User: The target is 6-carboxy-5,6,7,8-tetrahydropterin synthase: MFRITKEFHFSASHQLKSLPSDHQCNRLHGHNYIVEVELSGEELNEHGFVRDYHELAPLKRYIDDHFDHRHLNDVLGHDQVTAECLAKHFYDWCKTSLPETSAVRVSETTKTWAEYRP

The starting design is a 94-residue minibinder: GRLLRRMERTAERFAEWMIGAGLKLTVLEFLYIVIHFAAGEEAYEDIEEEDYSEESLLEFMIELYKDSDYSEEEAEAAFRSMLPLLKRLVERYQ

Predicted starting complex, target first:
Amino acid sequence: MFRITKEFHFSASHQLKSLPSDHQCNRLHGHNYIVEVELSGEELNEHGFVRDYHELAPLKRYIDDHFDHRHLNDVLGHDQVTAECLAKHFYDWCKTSLPETSAVRVSETTKTWAEYRP
Amino acid sequence: GRLLRRMERTAERFAEWMIGAGLKLTVLEFLYIVIHFAAGEEAYEDIEEEDYSEESLLEFMIELYKDSDYSEEEAEAAFRSMLPLLKRLVERYQ
């Protein structure tokens, strides 16, 4: 099995409104997010790729156009805006046009990652 | 300086999209967001803050920017200059 990854970056605010009102994460705050998309395949194409990295450009445009410098609760239309929820959101988005999508990981810090892998 | 101009652009971009769409925030909440966004990829570690007081936010900014190209003095000057600018933006859009 072959595996490739690519990172994408954006800055956004969010508020985890389902937490107790005195919880630190219930407050409005922001993060500098890293999104890592993983594509996997048993076979390579005629050029030796799982997928040409340039074909991930629509995801970069999606992030730049809709997420960067935005409030995630409004972008997504709901309050499920944890790193785990974002990982699934980007996985579902990628899977519709990139069938090789095997996982998405989201970081709010350089030290912590949340992964969605079905 | 260079940091102040970056923070000004960041603030205007966020204000147009989110305040115009009805997001309500205090000047200090807005400053917190701008500090994060202007740091961008240079702020890879999320640090905890106790409250959104001016003192706590300045300490937060200095820690968040500690590995950046900006000196502590430039960060503090930009912090101080941003307060009246953000107040005007909040008044304009809220």

Where do they meet?

Reply: Binder helix 1 lies against the target loop carrying Asp68, His69, Arg70 and His71. Helix 2 covers target Ser11 to Ser13 and Leu28 to Asn32, and the following binder loop reaches target Gln24, Arg27 and Thr110. All structures and binding outcomes here are computational estimates, and none has been measured.

User: Every substitution is in the binder. In helix 1, Trp17 rests against target Arg70. Give me a call on Trp17→Arg: keep, cut, or indifferent?

Reply: Keep; predicted binding improves greatly, making this the current lead. Arg17 lies along target His69 and Arg70 and hydrogen-bonds to the backbones of Asp64 and Asp68. These bonds probably outweigh repulsion from Arg70.

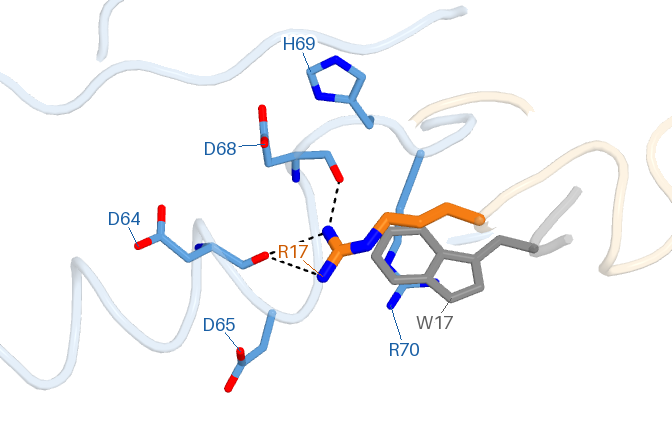
Trp17→Arg near target Asp64, Asp68 and Arg70, with the old side chain gray, the new orange and target residues blue. Dashes in these pictures mark polar contacts in a single prediction; the discussion ignores those that don't recur across predictions.

User: In helix 2, His36 touches target Gly30, and Phe37 touches Ser11, Ala12, Gly30 and His69. Loop residue Glu48 grazes target Gln24. Does combining Arg17→Gly, His36→Tyr, Phe37→His and Glu48→Thr favour or disfavour binding?

Reply: It disfavours predicted binding. Tyr36 and His37 reach target His31, but His37 lacks the His69 contact and Gly17 loses arginine's hydrogen bonds. Either loss could contribute.

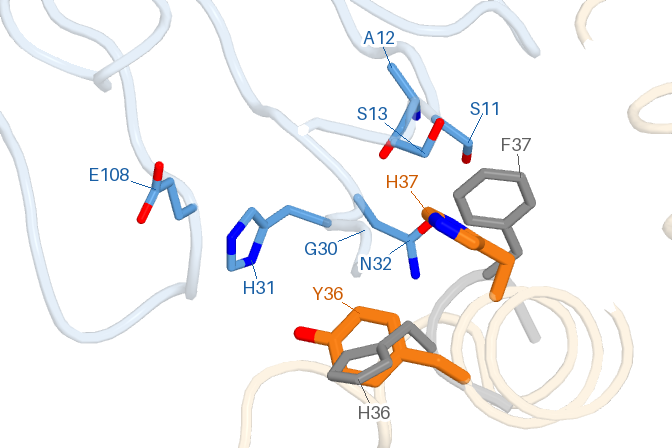
Phe37→His and His36→Tyr near target Ser11, Gly30 and His31.

User: Binder Arg13 and Glu49 form salt bridges with target Asp68 and Arg27 respectively, and Glu45 touches target Thr109. Say we engineer in Arg13→Leu, Phe37→Met, Glu45→Gln and Glu49→Asp. Gain, loss, or no real change?

Reply: A predicted loss. Met37 still covers target Ser11 and Ala12 but leaves His69, and both salt bridges disappear. Lost charge pairing may matter, though no substitution is isolated.

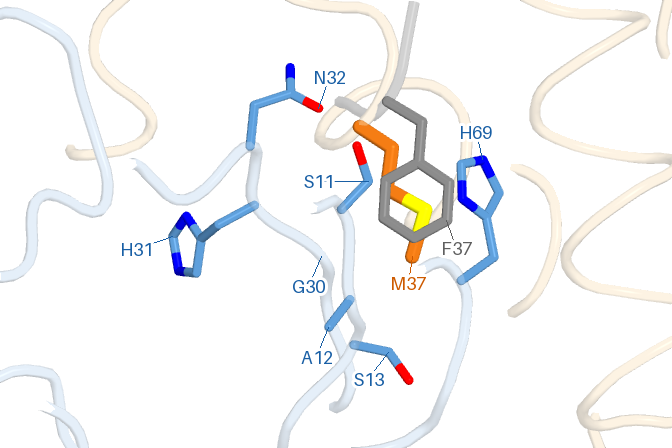
Phe37→Met near target Ser11, Ala12 and His69.

User: Loop residue Ala43 has no stable target contact. Verdict on Ala43→Gly?

Reply: Detrimental, as modelled. Gly43 only brushes target Thr110, and binder Ile33 leaves target Ser13. Glycine may make the loop too flexible.

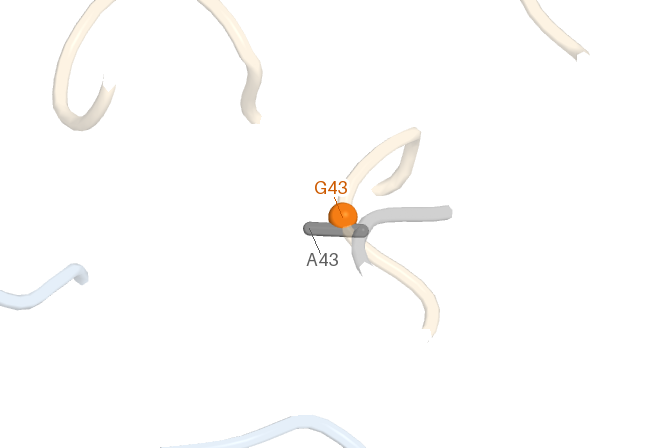
Ala43→Gly, with no target residue close enough to draw.

User: Is binding impaired by Glu45→Arg, at the loop position touching target Thr109?

Reply: Yes, predicted binding is impaired. Arg45 finds no lasting partner, and positive charge may be unwelcome near target Lys111.

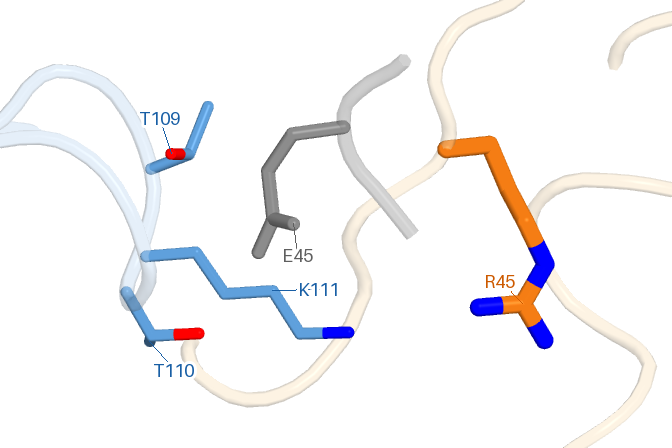
Glu45→Arg near target Thr109, Thr110 and Lys111.

User: Phe14 in helix 1 touches target Ser13, His69 and Arg70, while Glu49 pairs with target Arg27. Keep, cut, or indifferent on Phe14→Tyr with Glu49→Asn?

Reply: Keep; computed binding improves, and both join Arg17 in the current lead. Tyr14 hydrogen-bonds to target Ser13, while Asn49 trades the salt bridge for hydrogen bonding to target Arg27 and, through its backbone, Gln24. Either polar fit could explain the gain.

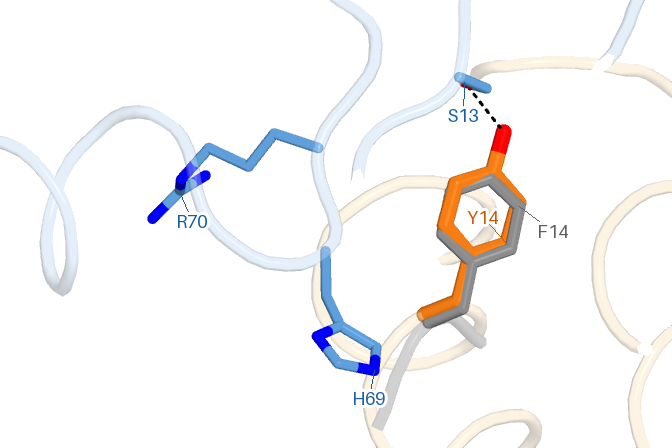
Phe14→Tyr near target Ser13, His69 and Arg70.

User: Binder Glu45 now hydrogen-bonds to target Thr109, and Ala43 remains unengaged. Comment on a mutant combining Arg17→His, Ala43→Leu, Glu45→Thr and Asn49→Glu.

Reply: It strongly disfavours predicted binding. His17 bonds to target Arg70 but misses Asp64 and Asp68, while Thr45 and Glu49 scarcely reach the target. Loosening helix and loop together probably explains the large drop.

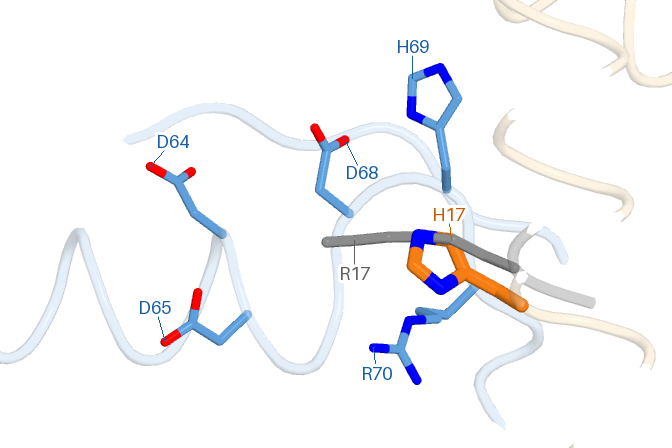
Arg17→His near target Asp64, Asp68 and Arg70.

User: The backbones of binder His36 and Phe37 bond to target Asn32, and Glu50 skims target Arg27. Gain, loss, or no real change with Arg17→Tyr, His36→Ser, Phe37→His and Glu50→Trp?

Reply: A large predicted loss. His37 adds bonds to the target backbone at Ala12 and His31, but Tyr17 lacks arginine's bonds, and Ser36 and Trp50 hardly engage. The new bonds apparently cannot compensate.

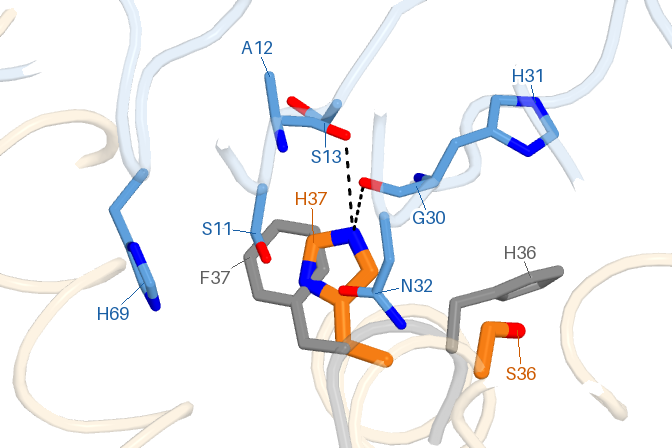
Phe37→His and His36→Ser near target Ala12, His31 and Asn32.

User: Arg13 in helix 1 pairs with target Asp68, and loop residue Glu41 touches target Thr110. Verdict on Arg13→Lys with Glu41→Met?

Reply: Strongly detrimental in the prediction. Lys13 keeps the salt bridge, Met41 shifts to target Ile34, and binder Asn49 loses a bond to target Arg27. These modest changes do not explain so large a drop.

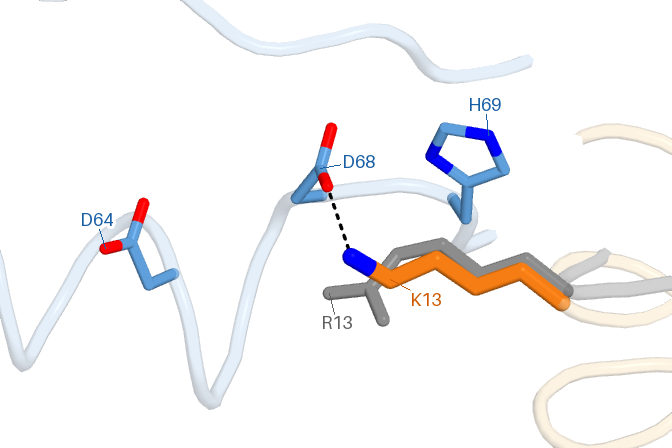
Arg13→Lys near target Asp64, Asp68 and His69.

User: Binder His36 contacts target Gly30 and Asn32. Is binding impaired by His36→Leu?

Reply: Yes, modelled binding weakens. Leu36 preserves both contacts, so the cause may be indirect: binder Thr10 loses a bond to target His69, and Ile33 leaves target Ser13 and His29.

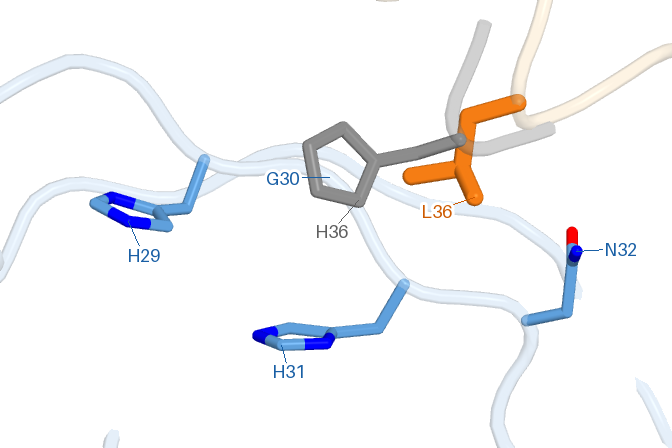
His36→Leu near target Gly30 and Asn32.

User: Ile33 in helix 2 sits against target Ser13, Leu28 and His29. Your call on Ile33→Leu?

Reply: Cut; predicted binding worsens. Leu33 retains only target Ser13, suggesting that its different branching fits less well in this sequence.

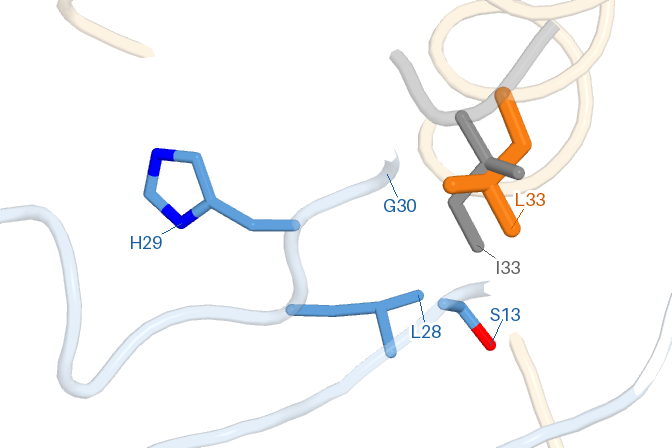
Ile33→Leu near target Ser13, Leu28 and His29.

User: Binder Tyr14 bonds to target Ser13, and Asn49 to target Gln24 and Arg27. Does combining Tyr14→Ile, Ile33→Leu, His36→Leu and Asn49→Pro favour or disfavour binding?

Reply: It favours predicted binding, and all four enter the current lead. Ile14 merely grazes target His69, Leu33 touches target Ser13 and Leu28, and Pro49 keeps a backbone bond to target Arg27. Binder Arg17 gains bonds to target Asp65 and Arg70.

Each leucine hurts alone, so context matters. A smaller residue 14 may let helix 1 settle, and proline may stiffen the loop, but neither effect is isolated.

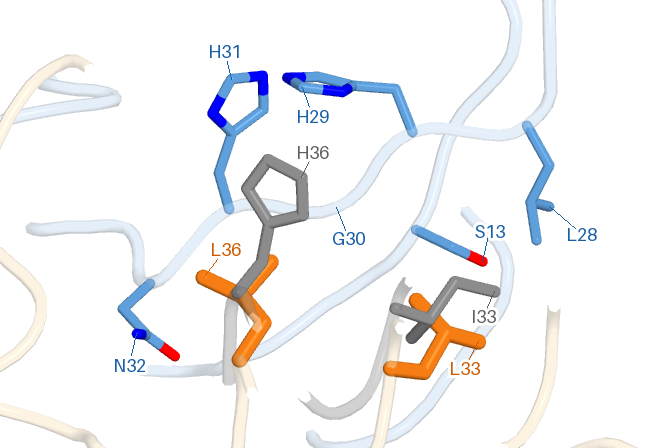
Ile33→Leu and His36→Leu near target Ser13, Leu28 and Gly30.

User: In the binder's loops, Leu23 touches target His71, and Tyr44 leans on target Thr110 with a backbone bond. Say we introduce Leu23→Ile and Tyr44→Glu. Gain, loss, or no real change?

Reply: No real change is predicted, so the current lead stays. Ile23 adds contact with target Asp74, while Glu44 largely releases target Thr110. The effects may cancel, or both be small.

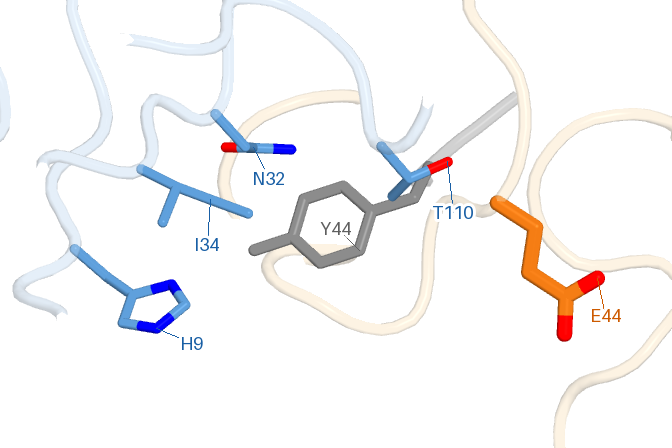
Tyr44→Glu near target Asn32, Ile34 and Thr110.

User: Met18 in helix 1 touches target His69 and Arg70, and Leu36 covers target Gly30. Verdict on Met18→Gln, Leu36→Asn, Tyr44→Glu and Glu48→Asp?

Reply: Neutral for predicted binding; none is carried forward. Gln18 hydrogen-bonds to target Ser13, His69 and Arg70, and Asn36 to target Gly30 and Asn32, but binder Arg17 loses two bonds. Stripping water from the new amides may also offset their bonding.

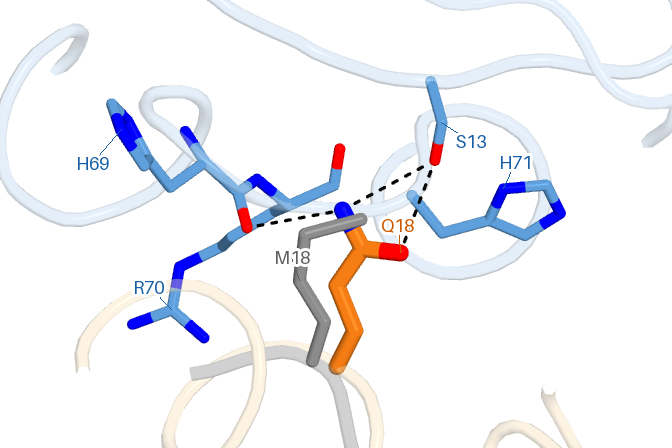
Met18→Gln near target Ser13, His69 and Arg70.

User: Binder Glu48 only skims target Arg27 and His29. Is binding impaired by Glu48→Tyr with Leu36→Asn?

Reply: No, predicted binding is preserved, and the current lead stands. Tyr48 rests against target Gln24 and His29, while Asn36 exchanges contact with target Gly30 for another bond to Asn32. It seems an even trade.

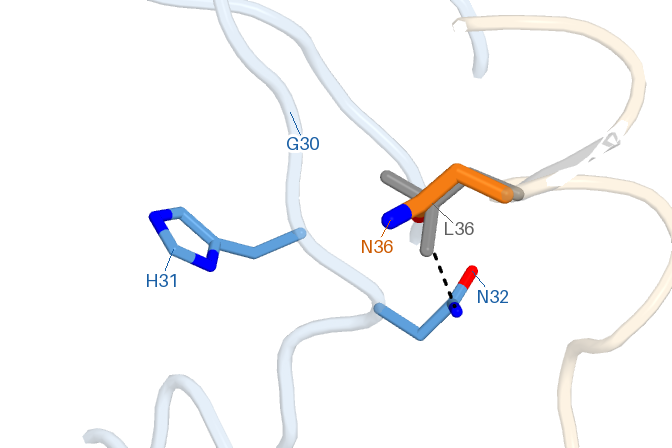
Leu36→Asn near target Gly30, His31 and Asn32.

User: Back to binder Met18, against target His69 and Arg70. Keep, cut, or indifferent on Met18→Trp?

Reply: Cut; computed binding worsens. Trp18 reaches target Ser13 and His71 and bonds to the His69 backbone, but binder Arg17 loses its bonds to target Asp65 and Arg70. The bulky ring probably disturbs its neighbour.

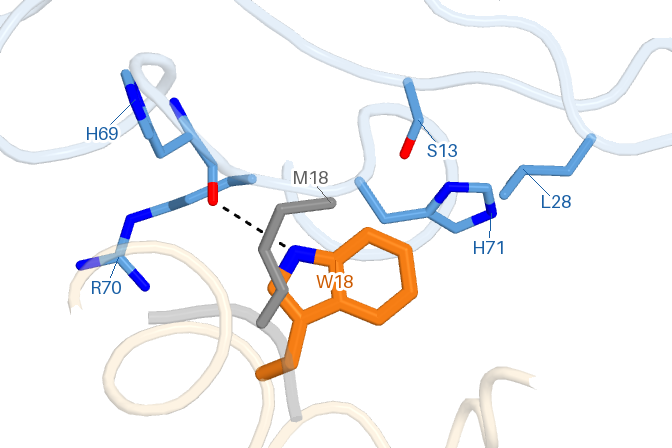
Met18→Trp near target Ser13, His69 and His71.

User: Which design is best overall?

Reply: The one carrying Phe14→Ile, Trp17→Arg, Ile33→Leu, His36→Leu and Glu49→Pro, predicted to bind far better than the start: GRLLRRMERTAERIAERMIGAGLKLTVLEFLYLVILFAAGEEAYEDIEPEDYSEESLLEFMIELYKDSDYSEEEAEAAFRSMLPLLKRLVERYQ

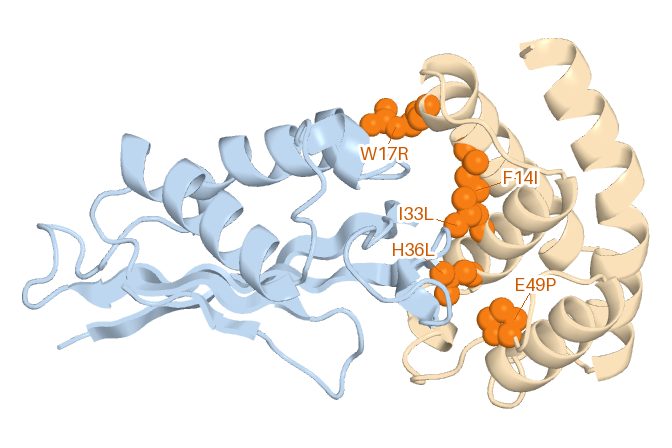
The final complex, with the target pale blue, the binder pale orange and side chains that differ from the start as orange spheres.

User: What does this target want from a binder?

Reply: The predictions most clearly favour arginine at binder position 17, donating hydrogen bonds to the target backbone at Asp64, Asp65 and Asp68. Beside it, the best design has Arg13 pairing with target Asp68 and a flexible Met18. Helix 2 supplies nonpolar Leu33, Leu36 and Phe37, though the support for Phe37 and Arg13 comes only from combined substitutions. The binder loop holds target Arg27 through backbone bonds, while positions 44 and 48 appear tolerant.

The predictions argue against tryptophan at binder positions 17 or 18, glycine at 43 and arginine at 45. They favour the leucines at 33 and 36 only when introduced together with Ile14 and Pro49, and they do not reward every added hydrogen bond, particularly where Arg17 gives up its own.